The target is the bacterial flagellar protein FliT.

Target sequence: MASGAKLLALYDAILAISQQMREHAQADEWDALVDKELERRQLVAALRTELEIAPSPLNPAEQTQSETTIKAILSLDEETRKLAERWMGELGEKLGSIKTSRRLQNTYLAP

Starting nanobody, numbered sequentially along the chain: QVQLVESGGGLVQPGRSLRLSCAASGYTVSTDVNAWYRQAPGKQRELVASITSSGRTIYADSVKGRFTISRDNGKNTVYLQMNSLKPEDTAVYYCNVISKNYWGQGTQVTVSS

A model of the two together, with the target as the first chain:
Amino acid sequence: MASGAKLLALYDAILAISQQMREHAQADEWDALVDKELERRQLVAALRTELEIAPSPLNPAEQTQSETTIKAILSLDEETRKLAERWMGELGEKLGSIKTSRRLQNTYLAP
Amino acid sequence: QVQLVESGGGLVQPGRSLRLSCAASGYTVSTDVNAWYRQAPGKQRELVASITSSGRTIYADSVKGRFTISRDNGKNTVYLQMNSLKPEDTAVYYCNVISKNYWGQGTQVTVSS
Repeated sequence: MASGAKLLALYDAILAISQQMREHAQADEWDALVDKELERRQLVAALRTELEIAPSPLNPAEQTQSETTIKAILSLDEETRKLAERWMGELGEKLGSIKTSRRLQNTYLAP
Repeated sequence: QVQLVESGGGLVQPGRSLRLSCAASGYTVSTDVNAWYRQAPGKQRELVASITSSGRTIYADSVKGRFTISRDNGKNTVYLQMNSLKPEDTAVYYCNVISKNYWGQGTQVTVSS
């Protein structure tokens, strides 16, 4: 019972970060998005650890709540990924000359 | 620098109430999941309550109906209203920001006749 509350709180924290990541993607704040993904990975690791240490299942209402939260996380991730892919595609169109410049730099500056 | 400062603990008789405060600086409480944990002597730290940016709350079964977590964004402070206190609630209470693993130093609550 006590472990059920902690699991739900971790799912809620992951959802909150996923919402912040979507907001960063919408605002073209990609460094901030990467920082949030690193934070999210630590929460996922904590969730995995909690499931191993406290194997008590969620009750039916808690299970339903967790499933709703997980679906929301996955939906936000899909939206964030599409925004990132669109931005990368637009950046790719502009990076042709930058890639050439970096290759010249890495070759020329490498003794 | 993030700083979380708990206050409001003390010695109270069973059945009484206390309100704990967690004042935050260097961090905005409205953006993350805030939580209260407690640790009784010889016990592991346990989640008491959490509140999301949208206001959804989660409570440990042992405190449901007696404790209420809340947040005042204008004061950048998270609260724990503890009613109908029992000796089993005796512990050091910590506030926490789950996503960032930020912790305060704790405030002692002792429930004893």

Every structure and binding outcome here comes from a prediction, not a measurement.

## Mutant 1

Q: Ile98, in the binder's CDR3 loop, rests against target Ala13. What does Ile98Pro do?

A: It is predicted to be strongly deleterious, and the starting design remains the parent sequence. No reliable binding arrangement emerges. Proline may both remove a hydrophobic contact and distort the loop's backbone.

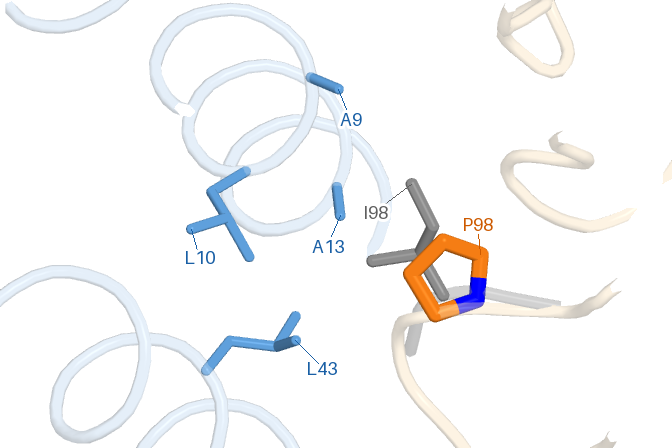
Ile98Pro overlaid on the parent pose, with the old side chain gray, the new one orange, and target Ala9, Leu10, Ala13 and Leu43 blue. The close-ups each come from a single predicted structure, whose polar contacts are dashed; the text follows the consensus of the predictions, so the two can differ.

## Mutant 2

Q: Binder Arg56, in CDR2, forms a salt bridge with target Asp12. How does Arg56Asn fare?

A: The mutant scores far below the parent sequence and cannot be placed with confidence. Asparagine is short and uncharged, so loss of the salt bridge is a likely cause.

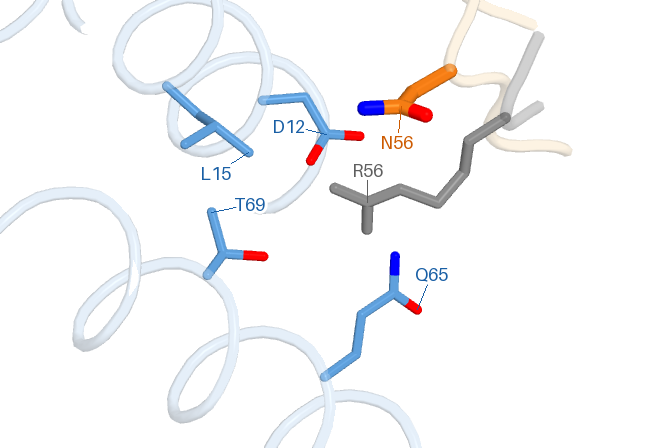
Arg56Asn with target Asp12, Leu15, Gln65 and Thr69.

## Mutant 3

Q: Binder Thr52, in CDR2, lies against target Asp12. What follows from Thr52Ser?

A: This mutant is predicted to bind better and becomes the parent sequence. Serine still touches Asp12, keeping the hydroxyl while shedding a methyl group. The smaller residue may let the loop settle more comfortably against the target helix.

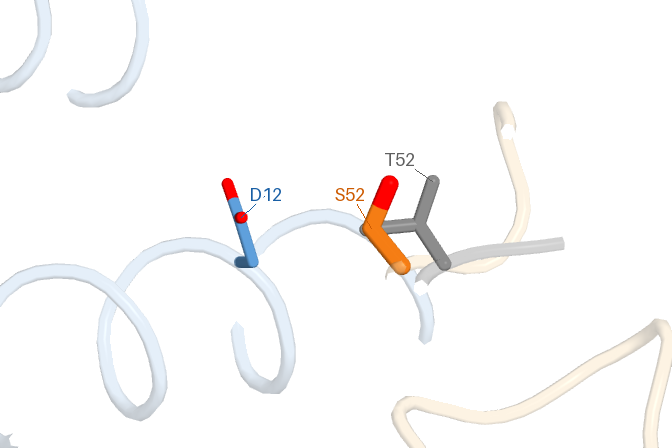
Thr52Ser beside target Asp12.

## Mutant 4

Q: Binder Ser53 grazes target Ala16 and Gln19, binder Ile58 meets target Ala5 and Leu8, and binder Ile98 meets target Ala9 and Ala13. What happens with Ser53Gly, Ile58Tyr and Ile98Ala together?

A: The combination is computed to be highly unfavorable, with no dependable pose. Tyrosine may crowd one hydrophobic patch while alanine underfills another, but their effects cannot be separated from each other or from the glycine's.

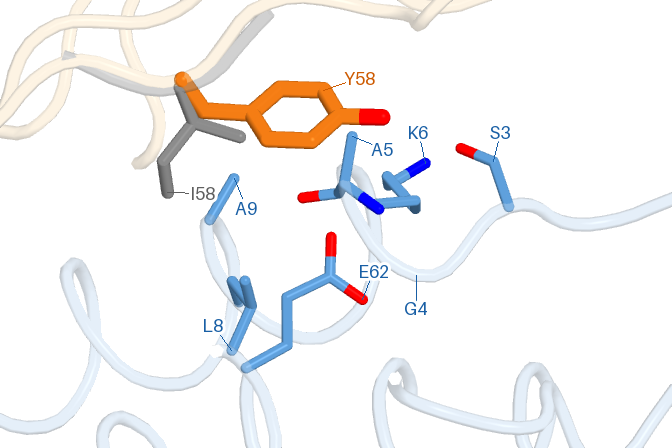
Ile58Tyr overlaid on the parent pose, near target Ala5, Leu8, Ala9 and Glu62.

## Mutant 5

Q: In CDR1, the backbone of binder Thr31 hydrogen-bonds to target Gln20. In CDR2, Ser52 touches target Asp12, and Ile58 touches target Ala5 and Leu8. How do Thr31Asn, Ser52His and Ile58Leu fare?

A: Together they are predicted to bind much more weakly, and the binder's position becomes uncertain. Histidine may be too large where serine outperforms threonine, though no replacement is isolated here.

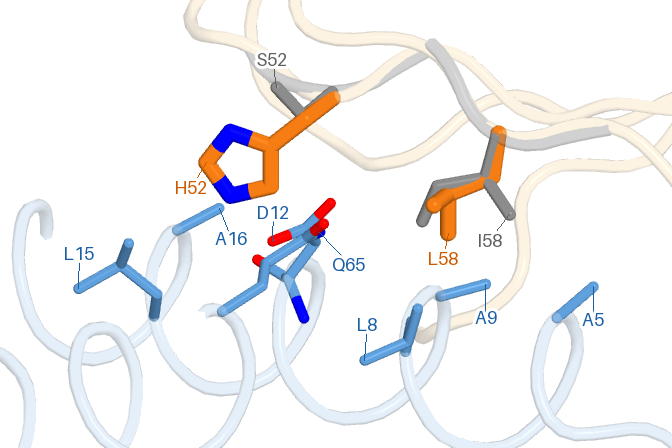
Ile58Leu and Ser52His overlaid on the parent pose, near target Ala5, Leu8 and Asp12.

## Mutant 6

Q: With Ser52 in place, binder Arg56 pairs with target Asp12, leans on target Gln65 and hydrogen-bonds to target Thr69. What does Arg56Asn do in this background?

A: It is again predicted to be severely deleterious. No convincing complex forms, probably because asparagine has neither the charge nor the reach to serve these partners.

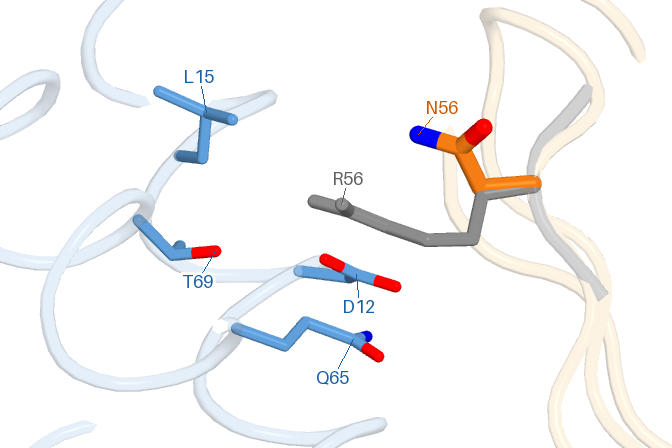
Arg56Asn overlaid on the parent pose, near target Asp12, Gln65 and Thr69.

## Mutant 7

Q: Binder Thr31 bonds to target Gln20, binder Arg56 engages target Asp12, Gln65 and Thr69, and binder Thr57 has no consistent partner. What do Thr31Ser, Arg56Tyr and Thr57Leu bring?

A: This mutant scores far below the parent sequence, and its contacts cannot be assigned. Tyrosine cannot form the salt bridge, a plausible explanation, although the other replacements may contribute.

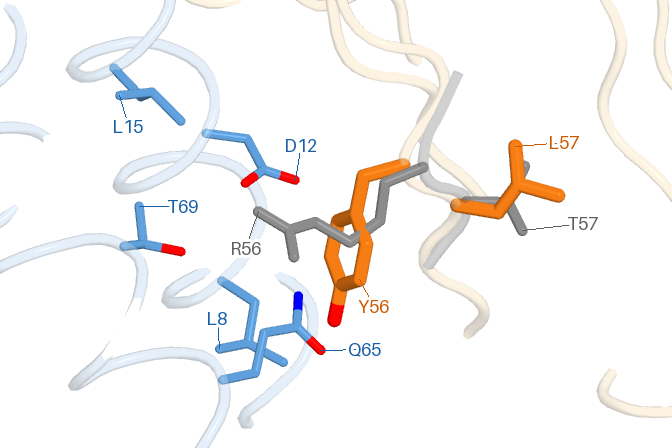
Arg56Tyr and Thr57Leu overlaid on the parent pose, near target Leu8, Asp12 and Thr69.

## Mutant 8

Q: Binder Thr31 bonds to target Gln20, while binder Ser52 and Arg56 converge on target Asp12. What is the effect of Thr31Lys, Ser52Arg and Arg56His?

A: The set is computed to be very unfavorable and yields no trustworthy pose. An arginine at position 52 apparently cannot stand in for the one at 56 in this combination, suggesting that placement matters as well as charge.

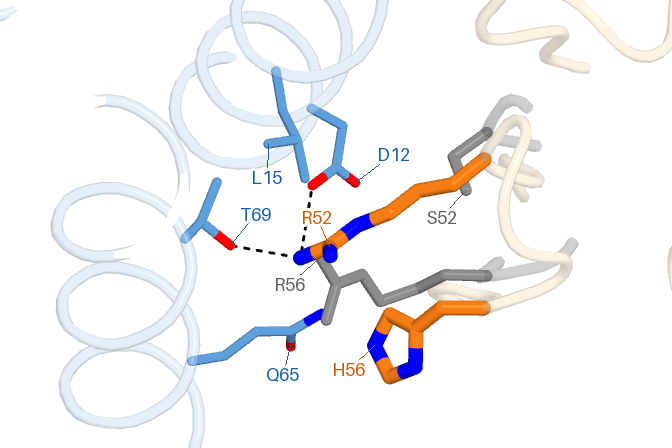
Arg56His and Ser52Arg with target Asp12, Leu15, Gln65 and Thr69.

## Mutant 9

Q: Binder Thr31 hydrogen-bonds through its backbone to target Gln20. What does Thr31Val do alone?

A: It is predicted to be neutral, and the parent sequence keeps threonine. Valine makes the same bond. It has a similar branched shape, and a backbone interaction should not need the side-chain hydroxyl.

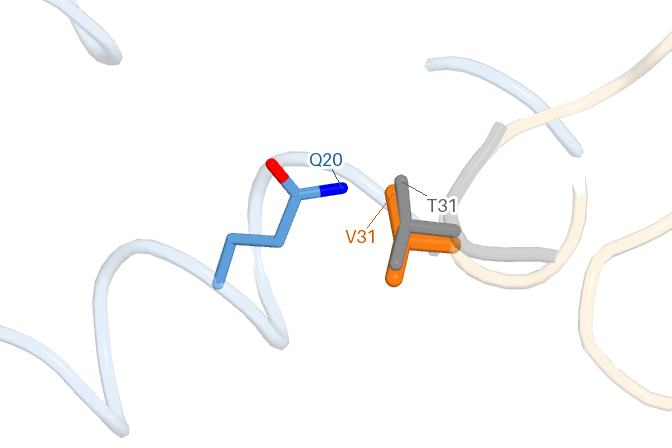
Thr31Val beside target Gln20.

## Mutant 10

Q: Binder Val33, in CDR1, sits against target Asp12 and Ala13. How does Val33Thr compare?

A: The mutant is predicted to bind worse. Threonine keeps only the Ala13 contact, and binder Ile98 loses touch with target Ala9. In this background, exchanging a methyl for a hydroxyl may shift the neighboring packing without compensation.

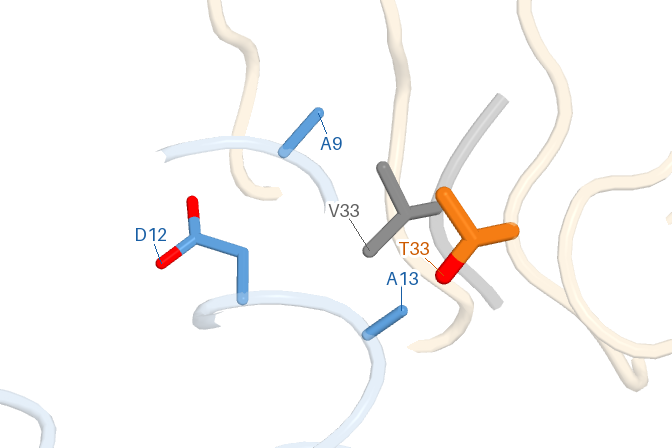
Val33Thr with target Ala9, Asp12 and Ala13.

## Mutant 11

Q: Binder Ser53 skims target Ala16 and Gln19, and binder Arg56 bridges to target Asp12. In CDR3, Lys100 pairs with target Glu39 but lies near the like-charged target Lys36. What about Ser53Phe, Arg56Tyr and Lys100Tyr?

A: The trio is predicted to be strongly deleterious, leaving no well-defined complex. Two salt bridges become impossible and three bulky rings arrive, so several causes are plausible.

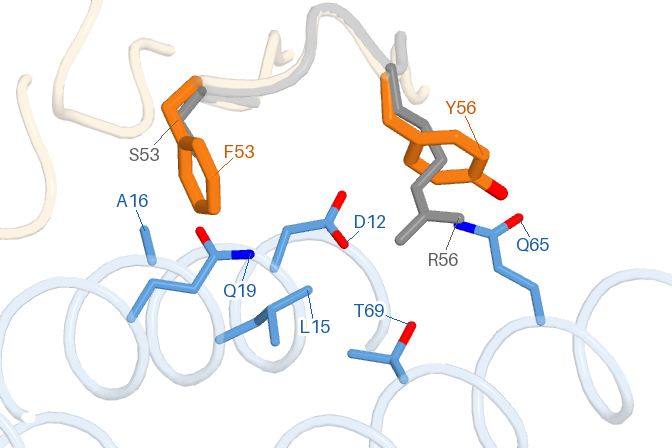
Arg56Tyr and Ser53Phe overlaid on the parent pose, near target Asp12, Ala16 and Gln19.

## Mutant 12

Q: Binder Ser50, in CDR2, brushes target Ala9. Binder Arg56 engages target Asp12, Gln65 and Thr69, and binder Ile98 covers target Ala9 and Ala13. How do Ser50Leu, Arg56Lys and Ile98Ala fare?

A: They score far below the parent sequence, with no reliable placement. Keeping a positive charge at 56 is not enough here. Lysine's different hydrogen bonding, added bulk at 50 or lost packing at 98 could each be responsible.

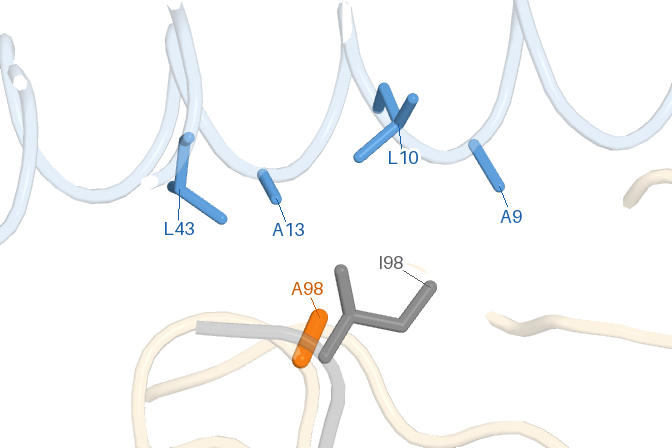
Ile98Ala overlaid on the parent pose, near target Ala9, Leu10, Ala13 and Leu43.

## Mutant 13

Q: Binder Ser99, in CDR3, contacts target Ile17. What does Ser99Asn change?

A: The mutant scores about level with the parent sequence and is not kept. Asparagine touches target Ala13 instead, apparently trading one modest contact for another.

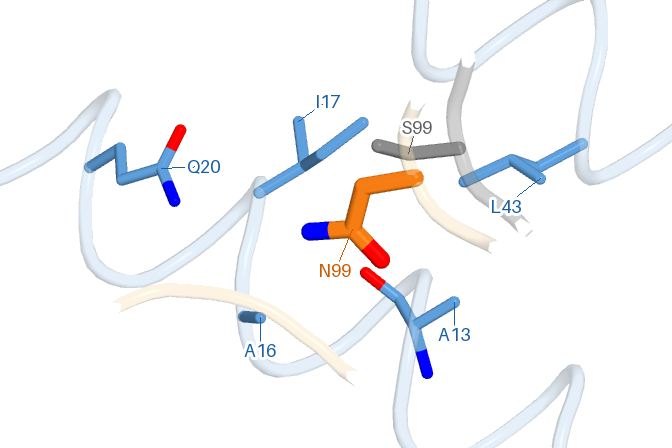
Ser99Asn with target Ala13, Ile17 and Leu43.

## Mutant 14

Q: Binder Ser50 only just reaches target Ala9. What is the effect of Ser50Thr?

A: The replacement is computed to be unfavorable. Threonine makes fuller contact with Ala9, but binder Ile98 loses its own contact there. The extra methyl may displace a more useful interaction.

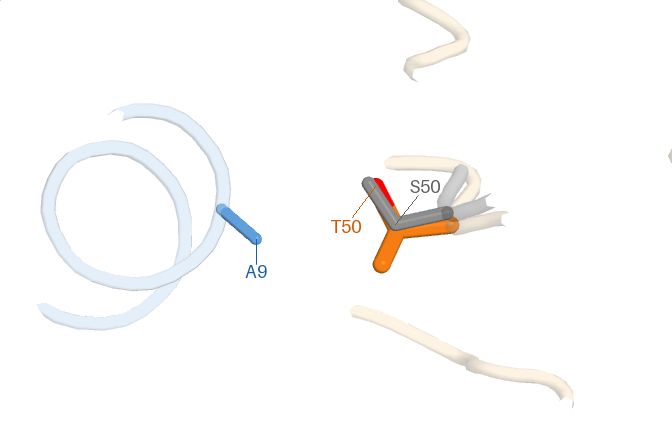
Ser50Thr beside target Ala9.

## Mutant 15

Q: Binder Asp32, in CDR1, grazes target Gln20. In CDR3, Ser99 touches target Ile17, and Asn101 has no lasting contact. What do Asp32Asn, Ser99Asn and Asn101Asp do together?

A: The mutant is predicted to bind more tightly, and all three replacements enter the parent sequence. Asn32 still grazes Gln20 and Asp101 has no steady partner, but Asn99 now meets target Leu43. Binder Ile98 gains target Leu10, and binder Lys100 is no longer close to target Lys36. CDR3 may have resettled with better packing and less repulsion. Ser99Asn alone is predicted to be neutral, so the gain seems to need at least one of the others.

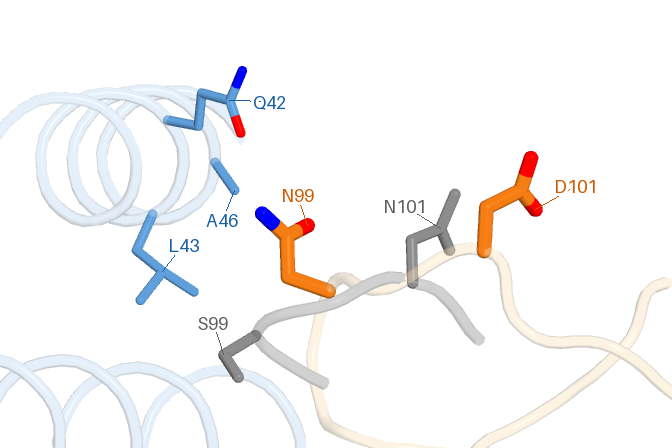
Ser99Asn and Asn101Asp near target Gln42, Leu43 and Ala46, with the earlier binder overlaid on the mutant's pose.

## Mutant 16

Q: Three CDR2 residues make glancing contacts: Ser50 with target Ala9, Ser53 with target Ala16 and Gln19, and Tyr59 with target Ala5. How do Ser50Thr, Ser53Val and Tyr59Trp fare?

A: This mutant is predicted to bind more weakly. Val53 presses on Ala16, Thr50 only brushes Ala9, and Trp59 finds no steady partner. Binder Leu47 and Ile98 lose target Ala5 and Leu10, respectively. The larger side chains may together disturb the existing hydrophobic fit.

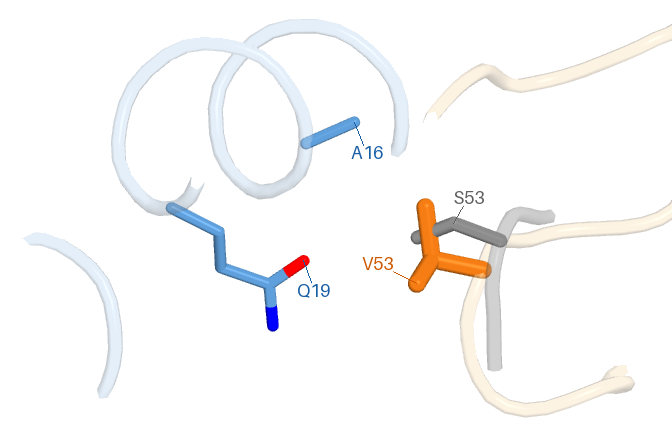
Ser53Val with target Ala16 and Gln19.

## Mutant 17

Q: Binder Val33 still rests on target Asp12 and Ala13. What does Val33Thr do now that the parent sequence carries Asn32, Asn99 and Asp101?

A: This time it is predicted to be beneficial, and it is carried forward. Thr33 again keeps only Ala13, but binder Ser53 gains a hydrogen bond to target Gln20, and binder Arg56 lies against target Asp12 and Leu15 instead of Gln65. Binder Lys100 loses its salt bridge to target Glu39. The altered CDR1 and CDR3 may allow a shift that benefits CDR2, which would explain the reversal from mutant 10.

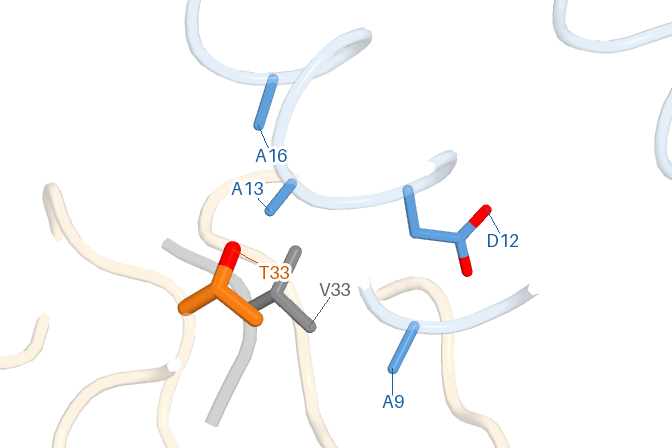
Val33Thr with target Ala9, Asp12, Ala13 and Ala16.

## Mutant 18

Q: Binder Thr31 retains its backbone bond to target Gln20. How does Val's presence, through Thr31Val, affect this parent sequence?

A: The replacement is once more predicted to be neutral and is not adopted. The bond persists, again suggesting that the hydroxyl adds little.

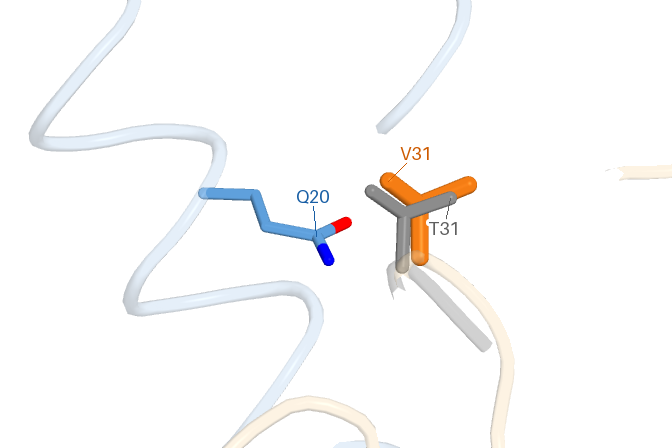
Thr31Val next to target Gln20.

## Mutant 19

Q: Binder Ser53 now hydrogen-bonds to target Gln20. What does Ser53Phe do alone?

A: It is computed to be strongly unfavorable. The ring lies against target Ala16 and Gln20, but the hydrogen bond is gone. Binder Arg56 loses target Leu15, and binder Ile98 loses target Ala9 and Leu10, suggesting that the bulk pries other contacts apart.

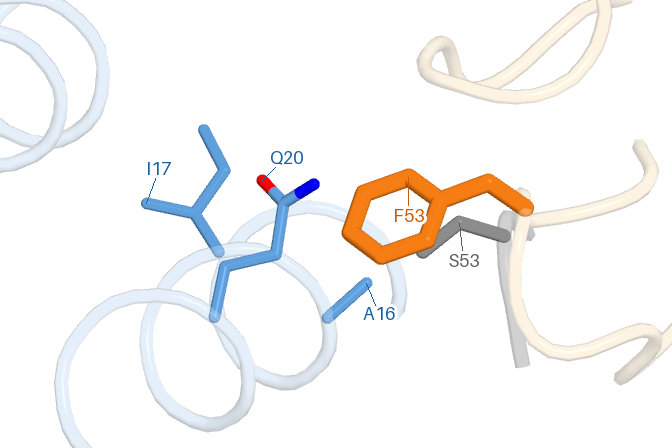
Ser53Phe with target Ala16, Ile17 and Gln20.

## The resulting design

Mutant 17 is the best overall, carrying Asp32Asn, Val33Thr, Thr52Ser, Ser99Asn and Asn101Asp. It is predicted to bind far better than the starting design, with moderate confidence in the modelled interface.

Final sequence: QVQLVESGGGLVQPGRSLRLSCAASGYTVSTNTNAWYRQAPGKQRELVASISSSGRTIYADSVKGRFTISRDNGKNTVYLQMNSLKPEDTAVYYCNVINKDYWGQGTQVTVSS

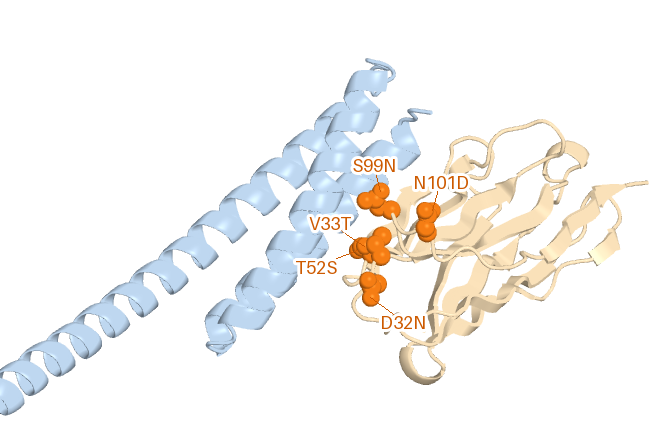
The final complex, with the target pale blue, the binder pale orange, and side chains that differ from the start as orange spheres.

The predictions favor a binder anchored by Arg56, whose long, charged side chain pairs with target Asp12 and reaches target Leu15 and Thr69. Every mutant that replaces it scores far below its parent sequence. They also favor aliphatic side chains at binder positions 47, 58 and 98, which together cover target Ala5, Leu8, Ala9 and Leu10, although only position 98 is tested alone and the framework residue Leu47 is never varied.

Small serines suit binder positions 50, 52 and 53, the last offering a hydrogen bond to target Gln20. Binder position 31 bonds through its backbone and accepts threonine or valine. Binder Thr33 and Asn99, against target Ala13 and Leu43 respectively, are favored only alongside other loop replacements. The predictions argue against removing Arg56, putting proline at 98, or enlarging the CDR2 serines, where a new local contact can cost packing elsewhere.